The target is a DUF3081 family protein from Neptunomonas.

Target sequence: MDHKLDIQTALQAFFKITQHGEKIGDDYVLDGIRANSSIDGYTVTLKDNNVEVSIFFHNKYSVETSSRGHFNQFLDTLSLINKKDYE

Starting minibinder sequence: GEEEEEEEFLPQFDPEGRLTLSPRPGASAEERAAYMMALFAARDSSRNPRIRAAANREARRFWRSLQ

Computed backbone of the complex, before any changes:
């Protein structure tokens, strides 16, 4: 399924989750979002129970989602994370 | 050989952990995303702790500068 993602927004959320989230195994977790990166660091992944987003080098990404509603809620959560002041 | 663009938008660090290359003003969205992803890789995978710390600081600074 094709779903639009603002990569800059997602990367900012990834940064905040890895700064302020709890490390659980290889993942960082904040506000129900899990973040991790590939061994080489050039693929980053954000996911919850229903949605998985992977971001690749050169401004490319993929979205796996069970529904458009779940994806919209996922994006809302990323936006809330980006609005919080953790610094 | 193959022609490749120079990686002028990727972070480079000296052995002391100082940032010696960062994106030019007006870098494209693709260049900015690549820079951030490379900073994450340096933060998470560099064997030099000064580089890991510097990459983390630069990621925060860079993102805030785009707001």
């Amino acid at each position: 399924m094709d779903h639009k993602l603002d990569i800059q927004t997602a990367l900012q959320a990834f940064f905040k989750i890895t700064q302020h989230g709890e490390k659980i195994g290889d993942d960082y977790v904040l506000d129900g979002i899990r973040a991790n990166s590939s061994i080489d660091g050039y693929t980053v992944t954000l996911k919850d129970n229903n949605v998985e987003v992977s971001i690749f080098f050169h401004n490319k990404y993929s979205v796996e989602t069970s529904s458009r509603g779940h994806f919209n809620q996922f994006l809302d959560t990323l936006s809330l994370i980006n609005k919080k002041d953790y610094e | 050989g193959e022609e490749e663009e120079e990686e002028e938008f990727l972070p480079q660090f000296d052995p002391e952990g100082r940032l010696t290359l960062s994106p030019r003003p007006g870098a494209s969205a693709e260049e900015r995303a690549a820079y951030m992803m490379a900073l994450f890789a340096a933060r998470d995978s560099s064997r030099n702790p000064r580089i890991r710390a510097a990459a983390n600081r630069e990621a925060r600074r860079f993102w805030r500068s785009l707001q």

Nothing here was measured: all structures and outcomes are computed predictions.

The first trial changes the binder's glutamate 30 to aspartate and asparagine 56 to phenylalanine. Glu30 rests against target Asn59, and Asn56 hydrogen-bonds to target Gln19. If tested, this variant should come out far behind the starting design. It has no reliable modelled placement, though phenylalanine plainly cannot keep the side-chain hydrogen bond.

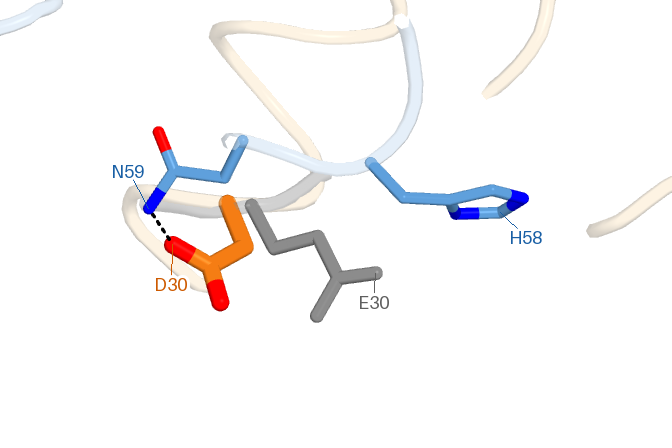
Glutamate 30 to aspartate, with the old side chain gray, the new one orange, and target His58 and Asn59 blue. In every panel, a dashed line is a polar contact in that particular model; a bond that most other predictions lack is treated as absent in the text.

The next trial changes alanine 38 to glycine, arginine 43 to lysine and arginine 60 to tyrosine. The original residues, respectively, graze target Tyr42, hydrogen-bond to Thr18 and lie against Phe15. Predicted binding gets worse. The complex is too uncertain to show why, although glycine may weaken the first helix.

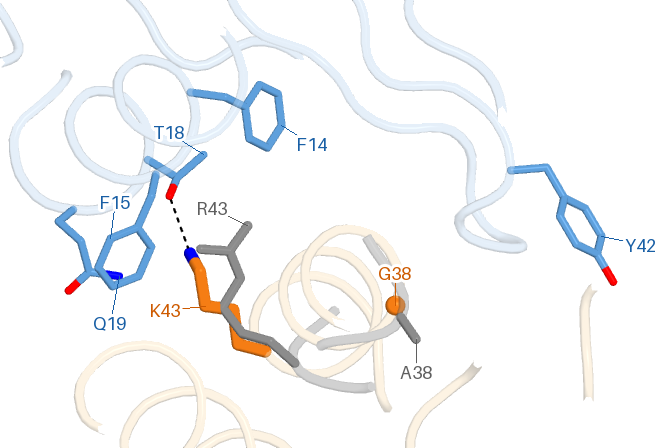
Arginine 43 to lysine and alanine 38 to glycine, with target Thr18 and Tyr42.

Alanine 29 to asparagine is paired with methionine 37 to tryptophan. Ala29 has no steady contact, whereas Met37 nestles among target Leu11, Tyr42, Val44, Ile55, Phe56 and Phe57. The pair is predicted to be very detrimental to binding. No dependable arrangement emerges; tryptophan may be too bulky for this hydrophobic pocket.

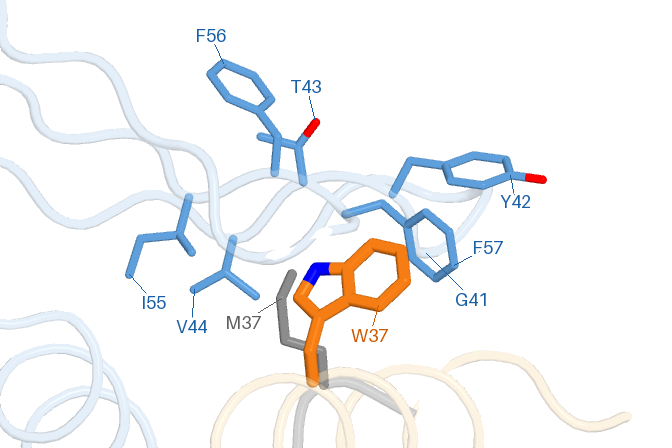
Methionine 37 to tryptophan, with target Tyr42, Val44, Ile55 and Phe57.

Glutamate 30 to leucine and leucine 66 to methionine replace residues that meet target Asn59 and brush Gln8, respectively. This variant is expected to bind far worse. Its position on the target is unresolved, so contacts offer no explanation.

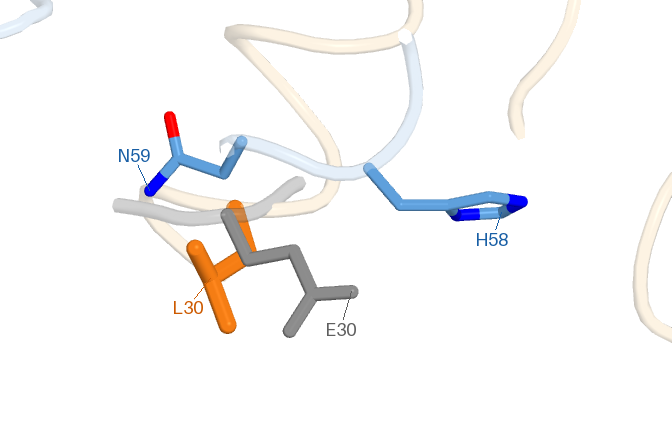
Glutamate 30 to leucine, with target His58 and Asn59.

Next come alanine 29 to serine and serine 45 to alanine. Ala29 lacks a steady partner, and Ser45 just reaches target Ile39. What these mutations do, in the prediction, is sharply reduce binding. Without a trustworthy complex, the cost of such small changes goes unexplained.

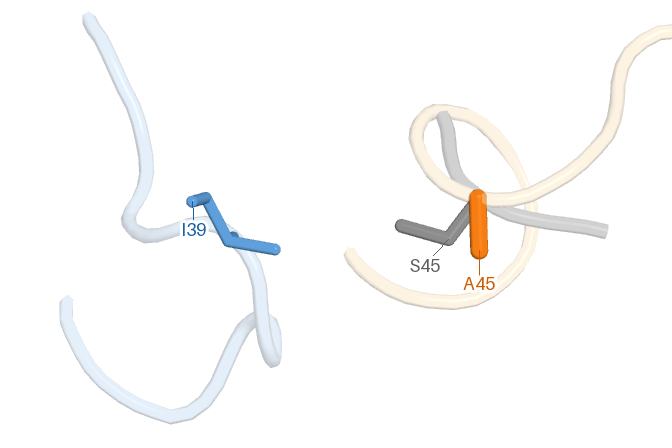
Serine 45 to alanine, with target Ile39.

Another trial combines alanine 33 to valine, phenylalanine 40 to tyrosine and asparagine 56 to tryptophan. Ala33 skims target Ile7, Leu11 and Asn59; Phe40 presses on target Leu11, Phe14 and Phe15; Asn56 bonds to target Gln19. Computed affinity goes down. The placement is uncertain, but a buried hydroxyl or the lost bond could contribute.

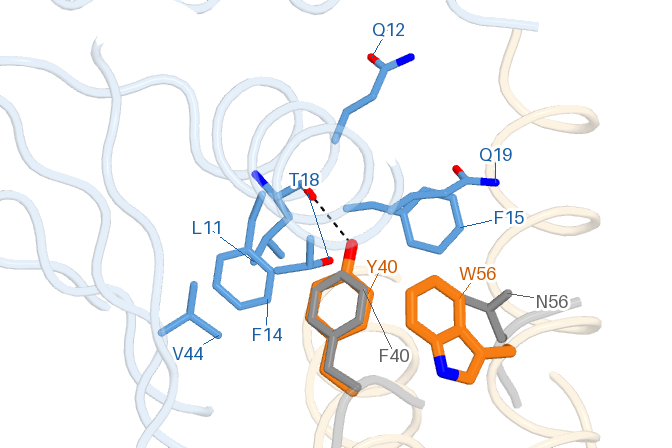
Phenylalanine 40 to tyrosine and asparagine 56 to tryptophan, with target Leu11, Phe14, Phe15 and Gln19.

The second helix receives tryptophan 63 to tyrosine and leucine 66 to arginine. Trp63 lies against target Gln8 and Gln12, and Leu66 grazes Gln8. If tested, the variant should come out about level with the starting design, which is retained. Tyr63 meets target Gln12 and Phe15, perhaps compensating for the tryptophan, while Arg66 finds no steady partner.

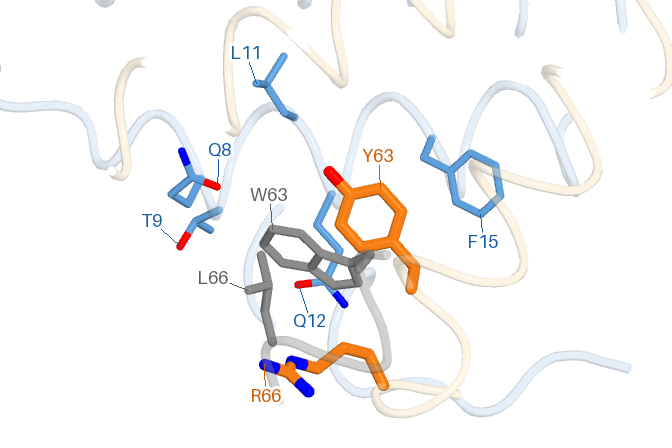
Tryptophan 63 to tyrosine and leucine 66 to arginine, with target Gln8, Gln12 and Phe15.

The first helix receives arginine 32 to glutamine, alanine 33 to asparagine and methionine 36 to phenylalanine. Arg32 hydrogen-bonds to target Gln8, while Ala33 and Met36 make only glancing contacts around target Leu11. Predicted binding gets much better, and all three mutations are carried forward. Gln32 keeps the bond. Asn33 fits against target Ile7, Gln8 and Leu11 and bonds to Gln8 and Asn59, while Phe36 covers target Leu11, Gln12 and Phe15. Binder Trp63 also gains a bond to the Gln12 backbone. Filling loosely occupied space probably helps, though no mutation can be credited alone.

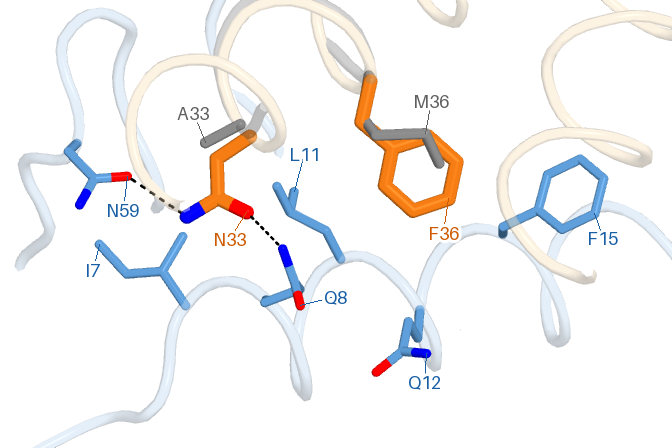
Alanine 33 to asparagine and methionine 36 to phenylalanine, with target Gln8, Leu11, Phe15 and Asn59.

Alanine 29 to threonine comes with alanine 34 to aspartate. Ala29 now brushes target Gln8, and Ala34 rests on target Phe57. The pair is predicted to benefit binding and joins the best design so far. Thr29 makes only light contact. Asp34 stays on Phe57 and hydrogen-bonds to the backbone and side chain of target His58, which binder Glu30 now also engages. These polar links to the target loop may explain the gain.

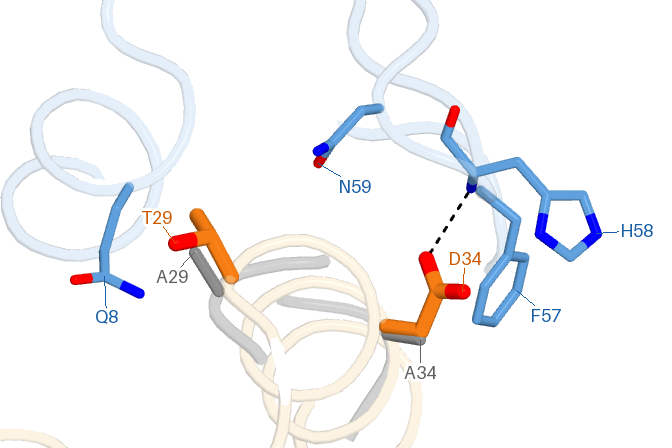
Alanine 34 to aspartate and alanine 29 to threonine, with target Gln8, Phe57 and His58.

The following trial changes phenylalanine 36 to tyrosine, asparagine 56 to glutamine and tryptophan 63 to phenylalanine. Phe36 covers target Leu11, Gln12 and Phe15; Asn56 bonds to target Gln19; Trp63 contacts target Gln12, Phe15 and Lys16. The variant is expected to bind worse than the best design so far. Gln56 keeps its bond, but binder Arg60 loses one to Gln19. Tyr36 leaves Phe15, and Phe63 lacks the ring NH needed to bond to the Gln12 backbone. Any of these losses could matter.

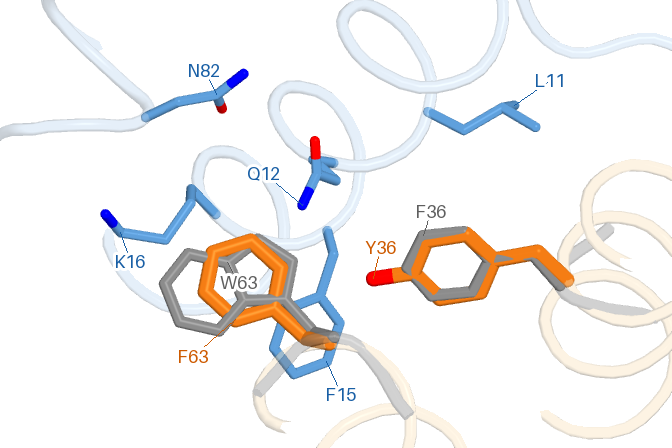
Tryptophan 63 to phenylalanine and phenylalanine 36 to tyrosine, with target Leu11, Gln12, Phe15 and Lys16.

Phenylalanine 9 to tyrosine accompanies serine 45 to lysine. Phe9, in a loop, has no steady contact, and Ser45 skims target Ile39, Asp40 and Gly41. The effect is to boost predicted binding, and both mutations are kept. Tyr9 only grazes target His58. Lys45 lies along those three loop residues and bonds to the Ile39 backbone; its reach, and its positive charge near Asp40, plausibly contribute.

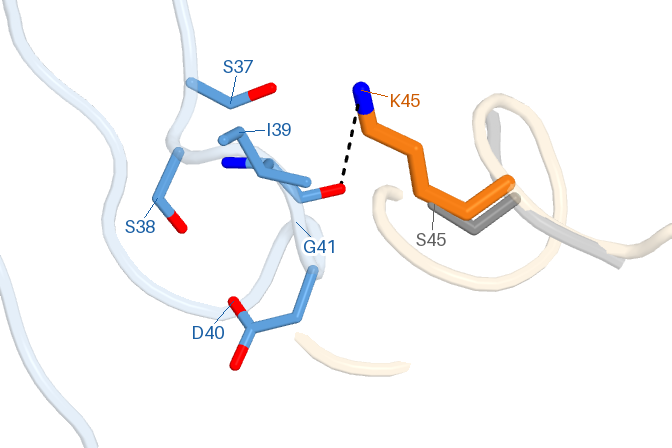
Serine 45 to lysine, with target Ile39, Asp40 and Gly41.

Next are asparagine 33 to arginine and leucine 66 to phenylalanine. Asn33 bridges target Gln8 and Asn59, and Leu66 now sits against target Gln8 and Gln12. Computed affinity goes down. Both replacements keep those partners, but binder Gln32, Phe36 and Phe40 lose contacts with the target helix. Despite gains elsewhere, the larger side chains may disturb their neighbours' fit.

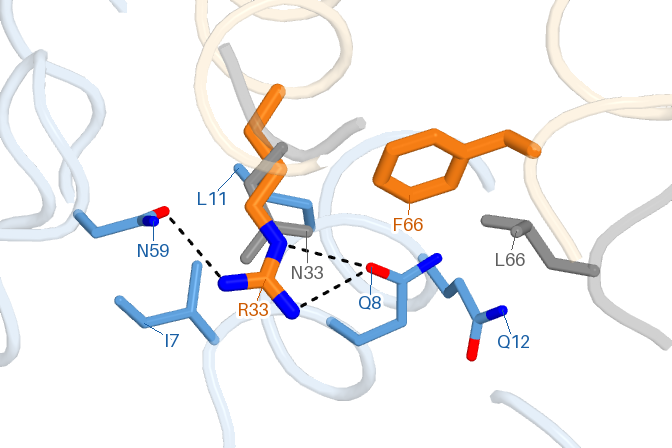
Asparagine 33 to arginine and leucine 66 to phenylalanine, with target Gln8, Leu11, Gln12 and Asn59.

Glutamate 30 to aspartate returns alongside leucine 66 to glutamine. Glu30 bonds to target His58 and touches Asn59, while Leu66 meets target Gln8 and Gln12. If tested, this pair should come out roughly level with the best design so far, which stands. Asp30 bonds through its backbone to Asn59, and Gln66 bonds to Gln12. Lost bonds, including those to target Gln8, seem to offset the new ones.

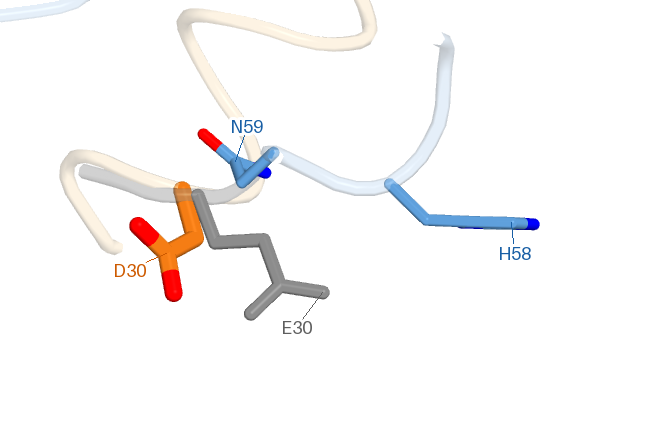
Glutamate 30 to aspartate, with target His58 and Asn59.

Asparagine 33 to threonine and phenylalanine 36 to histidine alter the bridge between target Gln8 and Asn59 and the ring over target Leu11, Gln12 and Phe15. Modelled binding gets worse. Thr33 touches target Ile7 and Leu11 but forms neither hydrogen bond, and the more polar His36 makes no lasting contact. Either loss could be responsible.

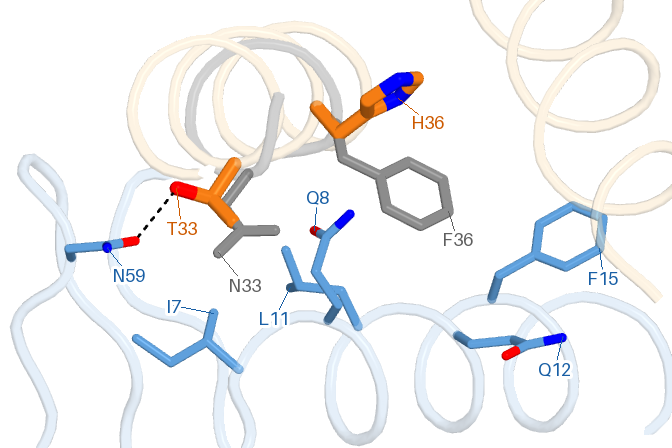
Asparagine 33 to threonine and phenylalanine 36 to histidine, with target Gln8, Leu11, Phe15 and Asn59.

Phenylalanine 36 to histidine is then paired with glutamate 30 to serine, replacing the same ring and a partner of target His58 and Asn59. The combination is predicted to be strongly detrimental to binding. His36 again disengages, Ser30 hardly reaches the loop, and binder Gln32 and Asn33 lose their bonds to target Gln8. The first helix probably loosens against both surfaces.

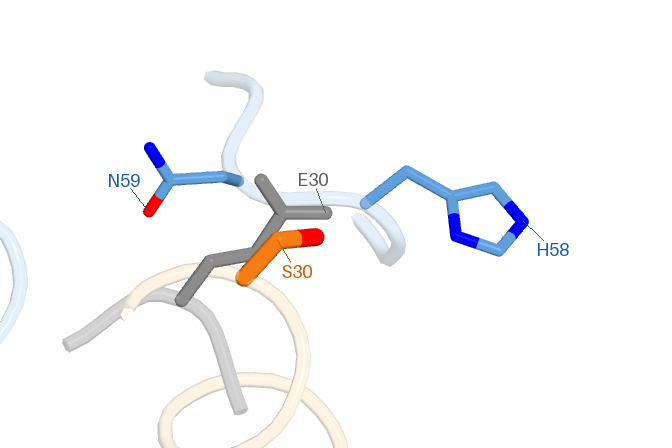
Glutamate 30 to serine, with target His58 and Asn59.

Phenylalanine 36 to leucine and lysine 45 to leucine change the residues lying over target Leu11, Gln12 and Phe15 and along the target's Ile39 loop. The variant is expected to bind far worse. Leu36 merely brushes Leu11, and Leu45 touches target Asp40 without bonding to Ile39. Hydrophobicity alone seems a poor substitute for a broad ring and a hydrogen-bond donor.

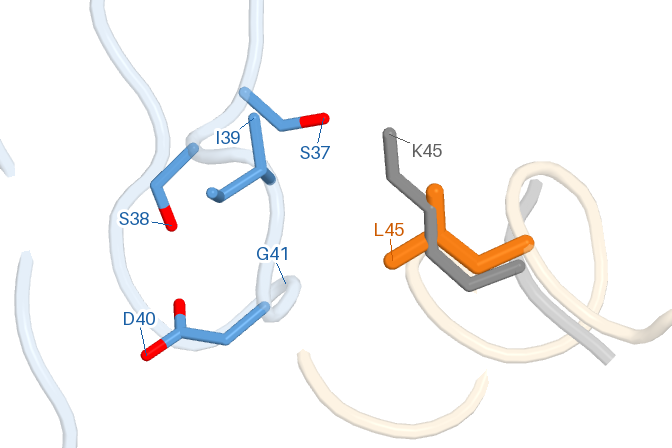
Lysine 45 to leucine, with target Ile39 and Asp40.

Threonine 29 to serine comes with glutamine 32 to lysine. Thr29 grazes target Gln8 and Asn59, and Gln32 bonds to Gln8. The mutations leave predicted binding about as it was and are not kept. Ser29 brushes Asn59, Lys32 has no steady partner, and binder Asn33 also releases Gln8, suggesting that bonds to this glutamine are dispensable.

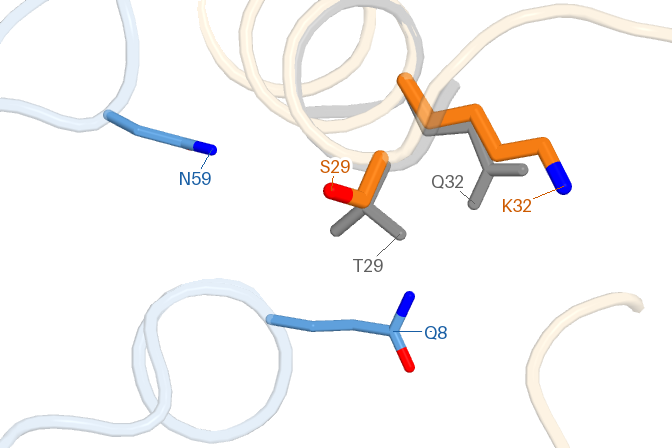
Threonine 29 to serine and glutamine 32 to lysine, with target Gln8 and Asn59.

Another trial combines glutamate 30 to aspartate, lysine 45 to glutamate and leucine 66 to phenylalanine. Glu30 bonds to target His58, Lys45 bonds to target Ile39, and Leu66 meets target Gln8 and Gln12. Under these mutations, computed affinity goes down. Phe66 keeps its partners, but Asp30 leaves His58, and Glu45 touches Ile39 without bonding. Repulsion from target Asp40 may contribute, as may lost bonds to Gln8 and Gln12.

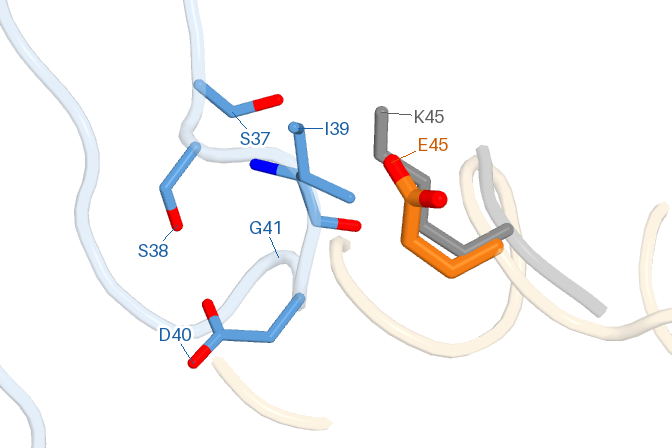
Lysine 45 to glutamate, with target Ile39, Asp40 and Gly41.

The best design overall carries Tyr9, Thr29, Gln32, Asn33, Asp34, Phe36 and Lys45. It has a confidently modelled interface and is predicted to bind far better than the start.

Final sequence: GEEEEEEEYLPQFDPEGRLTLSPRPGASTEEQNDYFMALFAARDKSRNPRIRAAANREARRFWRSLQ

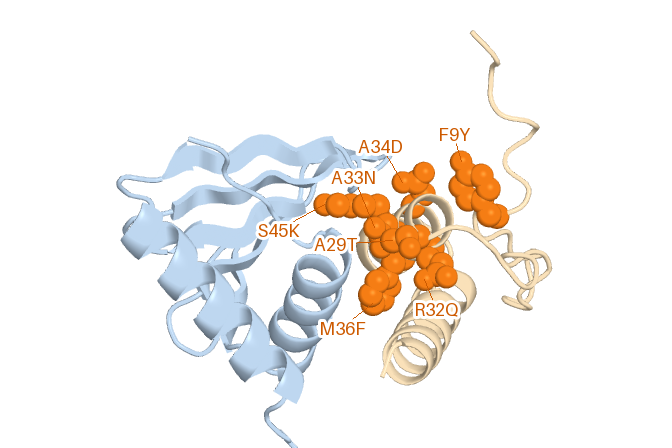
The final complex, with the target pale blue, the binder pale orange and side chains that differ from the start as orange spheres.

Against this target, the predictions favor a hydrophobic core of binder Phe36, Met37 and Phe40, covering target Leu11, Phe15 and the pocket beside Phe57. Around it they favor polar side chains: Asn33 reaching target Asn59, Asp34 bonding to target His58, and a long, positive Lys45 along the target's Ile39 loop. In the second helix, Trp63 supplies both a ring and a hydrogen bond at target Gln12, while Asn56 and Arg60 hold target Gln19.

Binder positions 29, 32 and 66 tolerate some variation. Because mutations come in groups, the warnings are inferences, but the predictions disfavor replacing Phe36 with leucine or a more polar ring, enlarging Met37 or Phe40, putting an aromatic residue at 56, and making position 45 hydrophobic or acidic.